Side-chain replacements in a minibinder directed at PhnG

The target was PhnG, a protein of the phosphonate C-P lyase system from Alphaproteobacteria, with the sequence: MEDWMTGAADQMANEVAQRTTLLRICSEATDLELANALQALGDLPAMTEIRPPEVGLTMLRGRMGGDGPPFNLGEATVTRAAVRLGTGVTGMSYLLGRRPEAARTAARIDALGQLSAYRPLIDELLVQPVGNRLSSERLIERAEAASTKVDFFTLVRGEDQPP

The starting design was an 80-residue minibinder with the sequence: KKKSPLDVLLVIEQDGDITTGFVQVEDDDGDVDIYLVQVRVKDGKPTLLSIENIWDPDEDVDEDDVDVELSDNGVIYVYI

Predicted structure:
Amino acid sequence: MEDWMTGAADQMANEVAQRTTLLRICSEATDLELANALQALGDLPAMTEIRPPEVGLTMLRGRMGGDGPPFNLGEATVTRAAVRLGTGVTGMSYLLGRRPEAARTAARIDALGQLSAYRPLIDELLVQPVGNRLSSERLIERAEAASTKVDFFTLVRGEDQPP
Amino acid sequence: KKKSPLDVLLVIEQDGDITTGFVQVEDDDGDVDIYLVQVRVKDGKPTLLSIENIWDPDEDVDEDDVDVELSDNGVIYVYI
């Protein structure tokens, strides 16, 4: 077994996980959160818009009752962009909604987030605050859903027993 | 031969055994395409379900020429 090859594979998986986290955070961030994070980064390296922001459509899917079979909710508007740093690093964005400036900003943040000089600051300015907001929102949503679910099923089962 | 970040599926959603994500492809001129890709992973075996160029949905991607691999670390590679 070659330890250097195992170490390289672990590093690749970590880099993929870090980039995937950033892409998810950017897709969940508000336009204001994205804009504020980019502004706070200060002086930025030059970037080329290799794919200017473009609005398109994607199929939005949902599930009946959360765990039922999927069904099409219809088409949703998306905005996507890609930028490249002078070093050749490419950043991308794929955001729900008609959001050209947010897509441009998210693509720039994704590119910068691949640089060791910028990633820790992007983590502090965007990844951690947005992640904390999303975690808090999910905990509140789960508590409310669980309470509603228990109350609803308890009332229905206690009053009307099926045959 | 050598796995690189450009061949990696950047996972945005997992639903059951289906994984959805993006793959970047860049040529020597710096032109980039990004593909939206779905892969089913079952019993450690990845299979391609769909692939679409997000900039040119009419591009005819020959799915028989697309290879998918699952690494031991859980990273999916897509070679277009």

The site had a helical part, running from Ala9 to Arg24 of the target, and a sheet part that included Ile50, Arg51, Arg80 to Arg84, Thr90, Met92 and Tyr94. It offered both hydrophobic surface and positively charged arginines. The binder met the helix with its first and sixth strands and nearby loops, and the sheet with its second and third strands and the loop carrying Ile54 and Trp55. All structures and changes in binding described here were computed, and none was measured. Each step made one or two replacements in the binder and was compared with the running best, initially the starting design.

The first step, P5E+N73D, left the design much less likely to bind, by the model. The binder's Pro5 had rested against Met12 of the target, while its Asn73 had hydrogen bonded to the backbone of target Ala9 and touched Ala9 and Ala13. The variant could not be placed reliably, so its contacts were unknown. Aspartate cannot donate a hydrogen bond as asparagine can, and it may have been repelled by the target's Asp10, but the two replacements could not be judged separately.

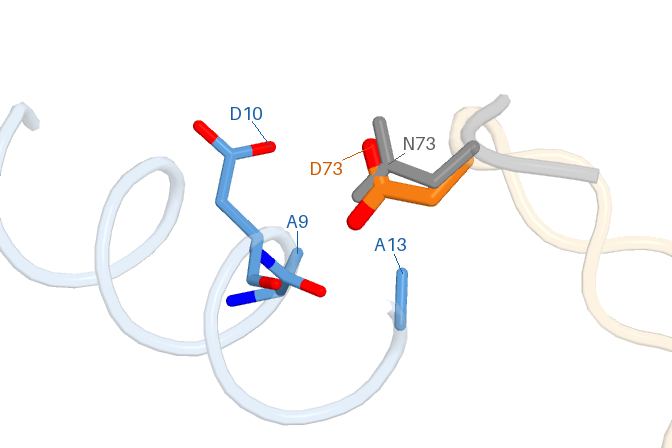
N73D overlaid on the earlier design's pose near target Ala9, Asp10 and Ala13, with the old side chain in gray, the new one in orange and target residues in blue. Throughout, dashed lines are the polar contacts of just the one model drawn; the text counts only contacts that most of the models share.

With I12M+I34V, the model found binding more likely. In the binder's first strand, Ile12 had only grazed the target's Arg24, whereas Met12 packed against both Leu23 and Arg24. In the third strand, Val34 kept the contact that isoleucine had made with target Met92. The binder's Asn73 lost its packing on target Ala13. The reach of the flexible, unbranched methionine offered the most natural explanation, although it was not tested alone. This variant became the running best.

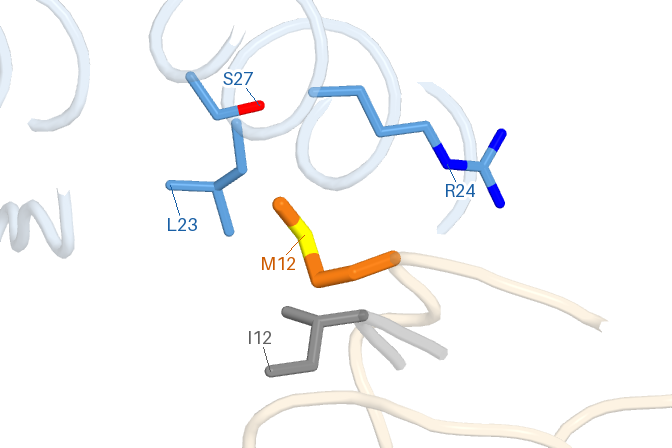
I12M beside Leu23, Arg24 and Ser27 of the target.

P5A+M12F made binding far less likely in the model. Ala5 had no lasting contact in place of the proline's faint one with target Met12. The binder's Phe12 lay against target Ser27 instead of Leu23 and Arg24, and the backbone hydrogen bond from binder Val11 to Arg24 disappeared, though binder Asn73 regained target Ala13. A rigid ring may have fitted poorly where methionine could bend along the helix, but the loss of the proline may also have mattered.

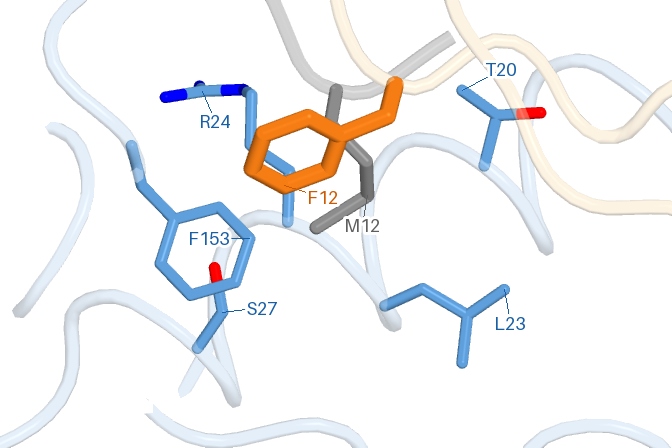
M12F with target Thr20, Leu23, Arg24, Ser27 and Phe153.

The pair M12W+N73M was likewise much less likely to bind, by the model. Binder Trp12 touched the target's Leu23 and Ser27 but not Arg24, and the bond from binder Val11 to Arg24 was again missing. In the binder's loop, Met73 packed against target Ala9 and Asp10 without the asparagine's hydrogen bond. Both aromatic residues at position 12 had thus accompanied the same loss at Arg24, suggesting that bulk disturbed the strand, although each came with a second replacement. The running best kept Met12 and Asn73.

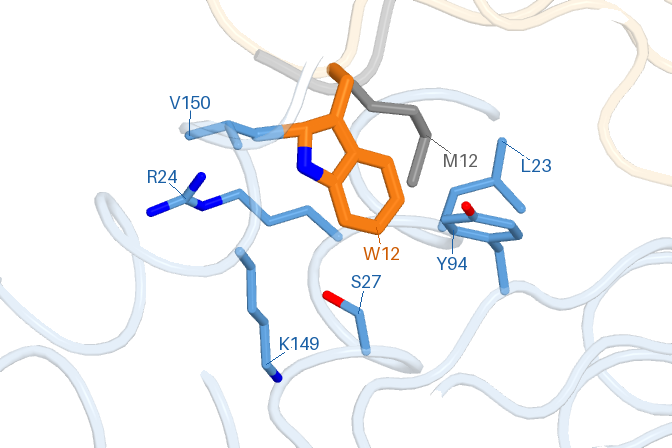
M12W among the target's Leu23, Arg24, Ser27 and Tyr94.

I54Q, made alone, lowered the modelled likelihood of binding. The binder's Ile54 had packed against target Arg80 and Tyr94 and made a backbone hydrogen bond to Arg80. Glutamine preserved that bond and the packing on Tyr94, and even added a hydrogen bond to the tyrosine, but it no longer packed against Arg80. Elsewhere, binder Asn73 gained packing on target Ala9. The new polar contact apparently did not repay the loss of a hydrophobic side chain at this spot, and isoleucine was retained.

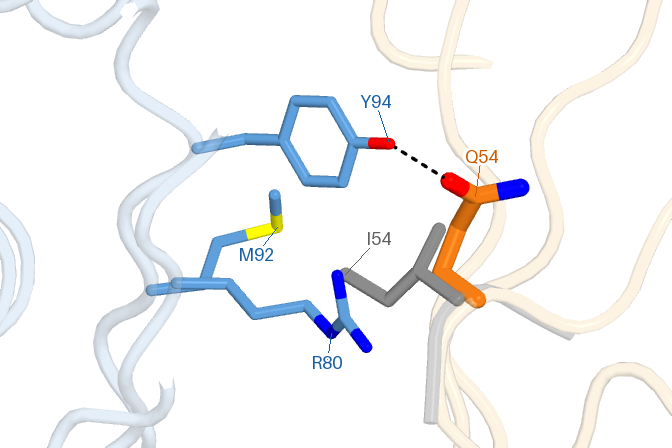
I54Q next to target Arg80, Met92 and Tyr94.

The next step, V32D+I54V, also gave a design less likely to bind, by the model. In the third strand, binder Val32 had packed against target Ile50 and made a backbone hydrogen bond to Arg51. Asp32 did neither and bonded to target Thr90, on which binder Gln24 ceased to pack. Val54 reproduced the contacts of isoleucine with target Arg80 and Tyr94. Suspicion therefore fell mainly on placing a charge against a hydrophobic patch, though the shorter side chain at 54 could have contributed. Neither replacement was kept.

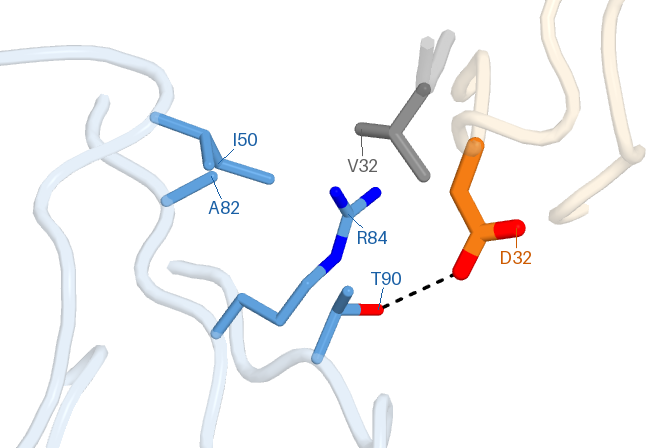
V32D with Ile50, Ala82, Arg84 and Thr90 of the target.

After Q24K, the model rated binding much less likely. Gln24, in the binder's second strand, had hydrogen bonded to target Arg19 and packed against Thr90, linking the two parts of the site. No dependable pose emerged for the lysine variant. Its amino group could not accept a hydrogen bond from arginine and would have brought like charges together, which plausibly accounted for the loss.

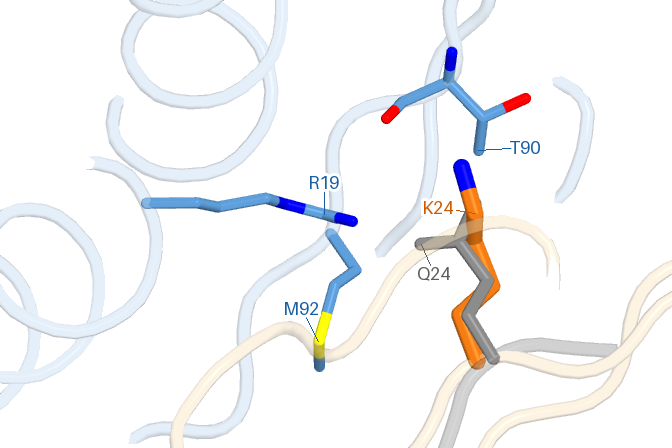
Q24K superimposed on the earlier design's pose, near target Arg19, Thr90 and Met92.

S50Q+E52M sharply reduced the likelihood of binding in the model. Both positions lay in the binder's fourth strand, where Ser50 had no persistent contact with the target and Glu52 only brushed its Thr58. The variant's position on the target was uncertain, and such sparse earlier contacts did not explain the result. Removing a negative charge near the target's Arg61 and Arg63 was one possible cause.

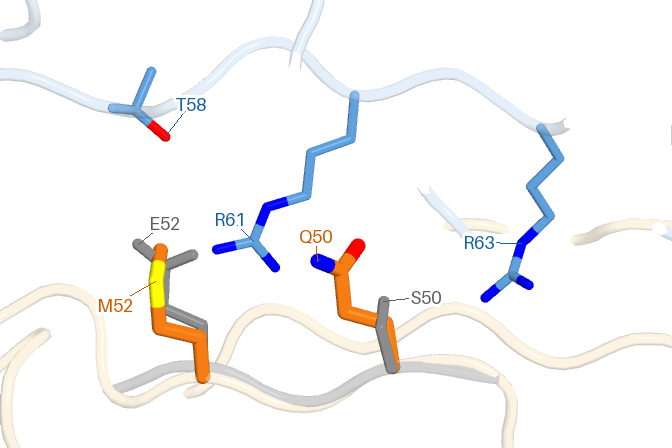
E52M and S50Q laid over the earlier design's pose, with target Thr58, Arg61 and Arg63.

Q24Y produced a design far less likely to bind, by the model. Again no pose could be trusted, so it was unknown what took the place of the glutamine's contacts with target Arg19 and Thr90. Tyrosine is uncharged, so repulsion could not explain both replacements at this position. Together they suggested a need for the size and hydrogen-bonding geometry of glutamine, which stayed in the running best.

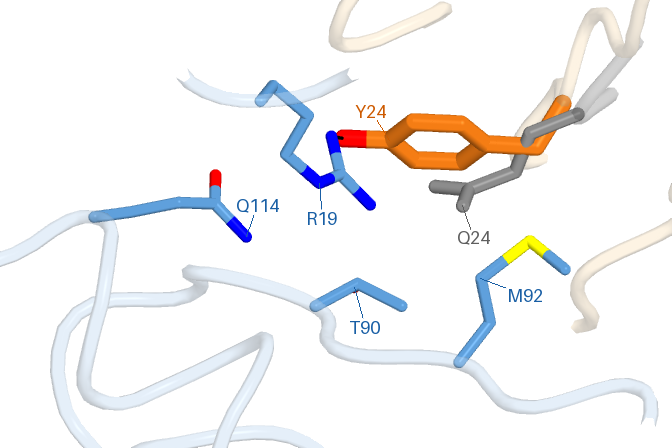
Q24Y near the target's Arg19, Thr90, Met92 and Gln114.

For V11D+W55Y, the modelled chance of binding fell steeply. Binder Val11 had provided a backbone hydrogen bond to target Arg24, and binder Trp55 had lain across Arg51, Arg80, Ala81 and Ala82 on the target's sheet. The model found no convincing arrangement for the variant. Aspartate is poorly suited to strands, and the tyrosine hydroxyl may have lacked a partner, but either replacement could have been responsible, and both were discarded.

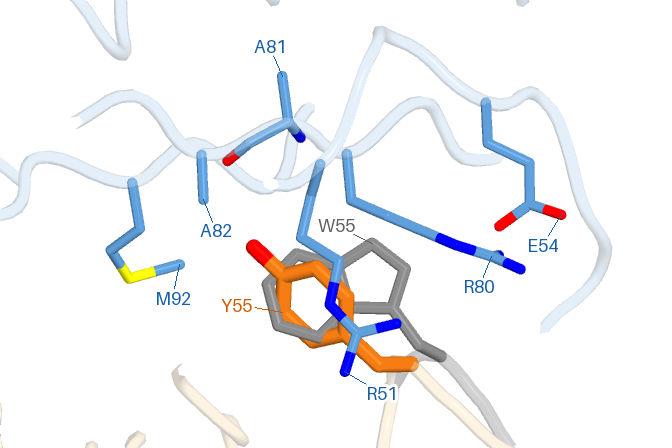
W55Y placed on the earlier design's pose, beside target Arg51, Glu54, Arg80, Ala81 and Ala82.

W55F on its own was more likely to bind, by the model. The binder's Phe55 packed against the same target residues as tryptophan had: Arg51, Arg80, Ala81 and Ala82. The contacts therefore did not reveal the source of the gain. A smaller, wholly nonpolar ring may have settled more easily between the arginine side chains and over the alanines. Phe55 entered the running best.

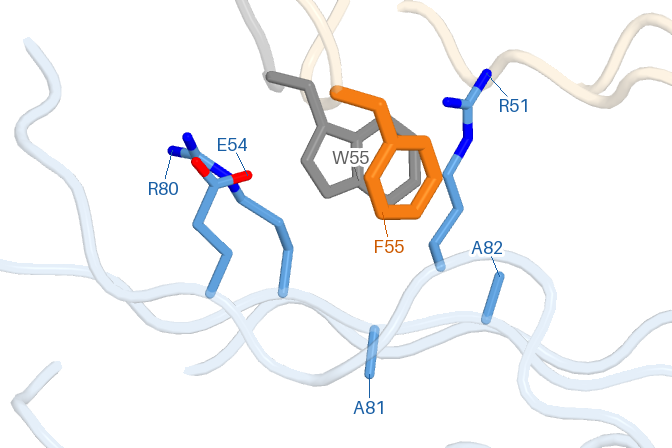
W55F with target Arg51, Glu54, Arg80, Ala81 and Ala82.

G21A added just a methyl group, and the model judged the design much less likely to bind. Gly21, in the binder's second strand, had made no regular contact with the target, and the alanine variant had no reliable pose. Interface contacts offered no explanation. The binder's own fold may have needed the space or backbone freedom that glycine allows, and the glycine remained.

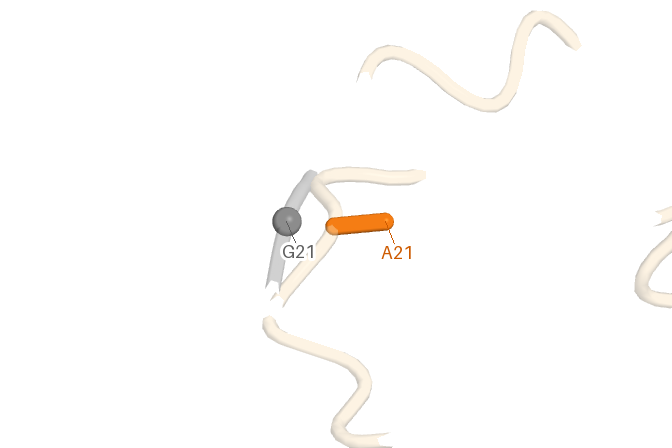
G21A set on the earlier design's pose, with no target residue near enough to be drawn.

The step V11P+P57E raised the modelled likelihood of binding. Binder Pro11 packed against target Thr20 and lacked the valine's backbone hydrogen bond to Arg24, while binder Leu10 lost contact with target Leu23. In the loop, Pro57 had scarcely reached target Arg80, whereas Glu57 formed a salt bridge with it. Either the charge pairing or the new helix contact could have helped. The bond at position 11 was evidently dispensable in this setting, and both replacements were carried forward.

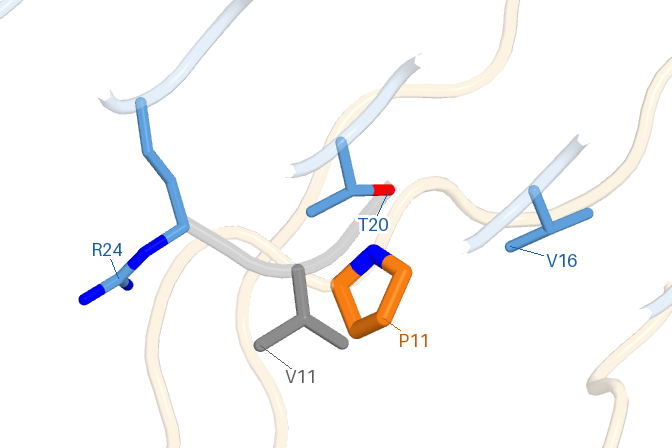
V11P beside Val16, Thr20 and Arg24 of the target.

By the model, F55D+E57Y was less likely to bind. Binder Asp55 formed salt bridges with target Arg51 and Arg80 and still packed against Arg51, but it gave up the ring's packing on Arg80, Ala81 and Ala82. Binder Tyr57 exchanged the salt bridge to Arg80 for packing on target Leu57 and a hydrogen bond to its backbone. Contacts shifted elsewhere too, with binder Gln24 moving from target Thr90 to Met92 and binder Glu26 losing its hydrogen bond to Thr90. The new charge pairs apparently did not compensate for the combined losses, and the running best stood.

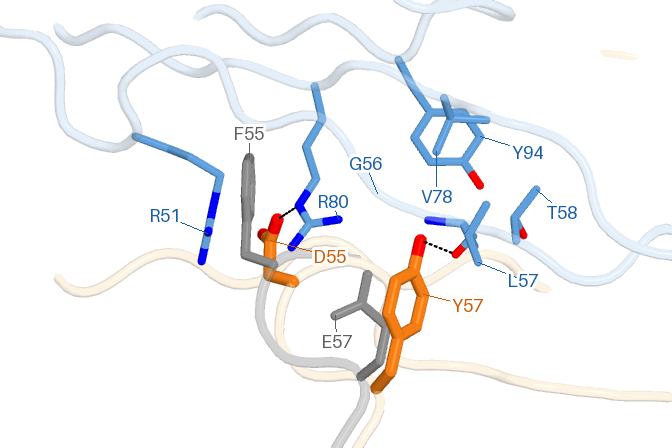
F55D and E57Y with target Arg51, Leu57, Arg80 and Tyr94.

D33S left the design about as likely to bind as before, by the model. In the third strand, binder Asp33 had formed a salt bridge with target Arg51, which serine hardly touched. The hydrogen bond from binder Glu26 to target Thr90 was also lost. These polar contacts seemed to contribute little overall, perhaps because water competed for them. With nothing gained, the aspartate was kept.

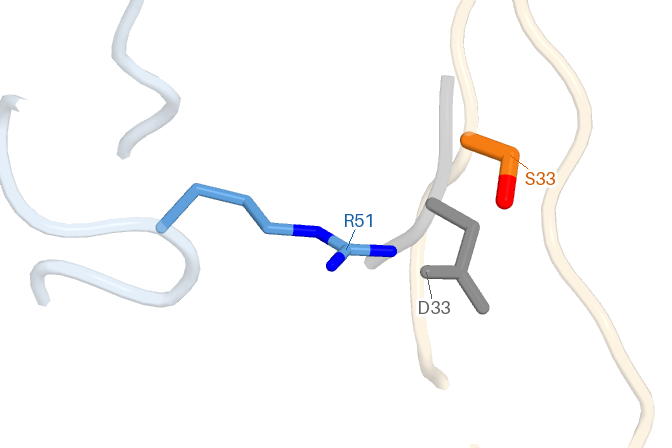
D33S and the target's Arg51.

With F22Y+F55N, binding became far less likely in the model. Tyr22, in the binder's second strand, kept the phenylalanine's packing on target Met92 and Tyr94 and also reached Phe153. Binder Asn55 touched only target Arg51, leaving Arg80, Ala81 and Ala82 without the ring. As with aspartate, a small polar residue at 55 covered less of the sheet, which probably mattered, although a cost from the hydroxyl at 22 could not be excluded. Neither replacement was adopted.

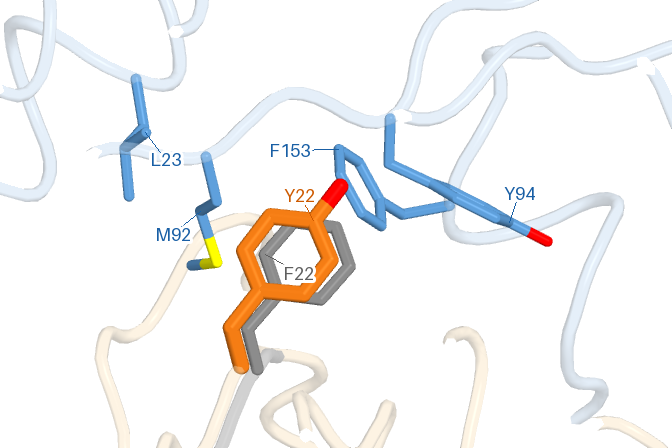
F22Y among target Leu23, Met92, Tyr94 and Phe153.

The best design overall carried V11P+I12M+I34V+W55F+P57E. By the model, it was much more likely to bind than the starting design, and its interface was predicted with confidence. Its sequence was: KKKSPLDVLLPMEQDGDITTGFVQVEDDDGDVDVYLVQVRVKDGKPTLLSIENIFDEDEDVDEDDVDVELSDNGVIYVYI

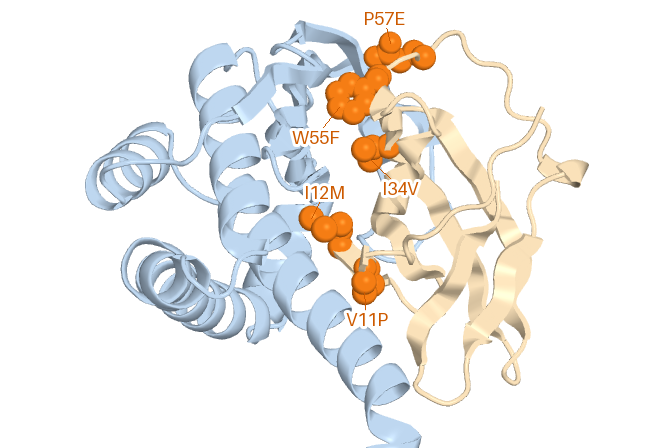
The whole final complex, with the target in pale blue, the binder in pale orange and the side chains that differ from the start as orange spheres.

On the target's sheet, the predictions favored hydrophobic cover: binder Phe55 over Arg51, Arg80, Ala81 and Ala82, Ile54 against Tyr94, Val32 against Ile50, and Phe22 and Val34 against Met92. Along the target's helix, they favored a flexible Met12 against Leu23 and Arg24, where its backbone also made a hydrogen bond in the final complex, together with Pro11 against Thr20. The binder's Val8, Leu10 and Val75 completed this surface but were never varied. Among polar residues, the favored design had Gln24 bonded to target Arg19, Asn73 to the backbone of target Ala9 and Glu57 paired with target Arg80, while the salt bridge from Asp33 appeared optional. The preferences at 24, 54 and 55 had support from single replacements; the others rested on paired ones.

The predictions argued against lysine or tyrosine at binder position 24, glutamine at 54 and even alanine in place of Gly21. Less directly, they disfavored aromatic rings at 12, aspartate at 32 and small polar residues at 55. Although the site was rich in arginine, the model favored an acidic residue added beside the hydrophobic contacts over one put in their place.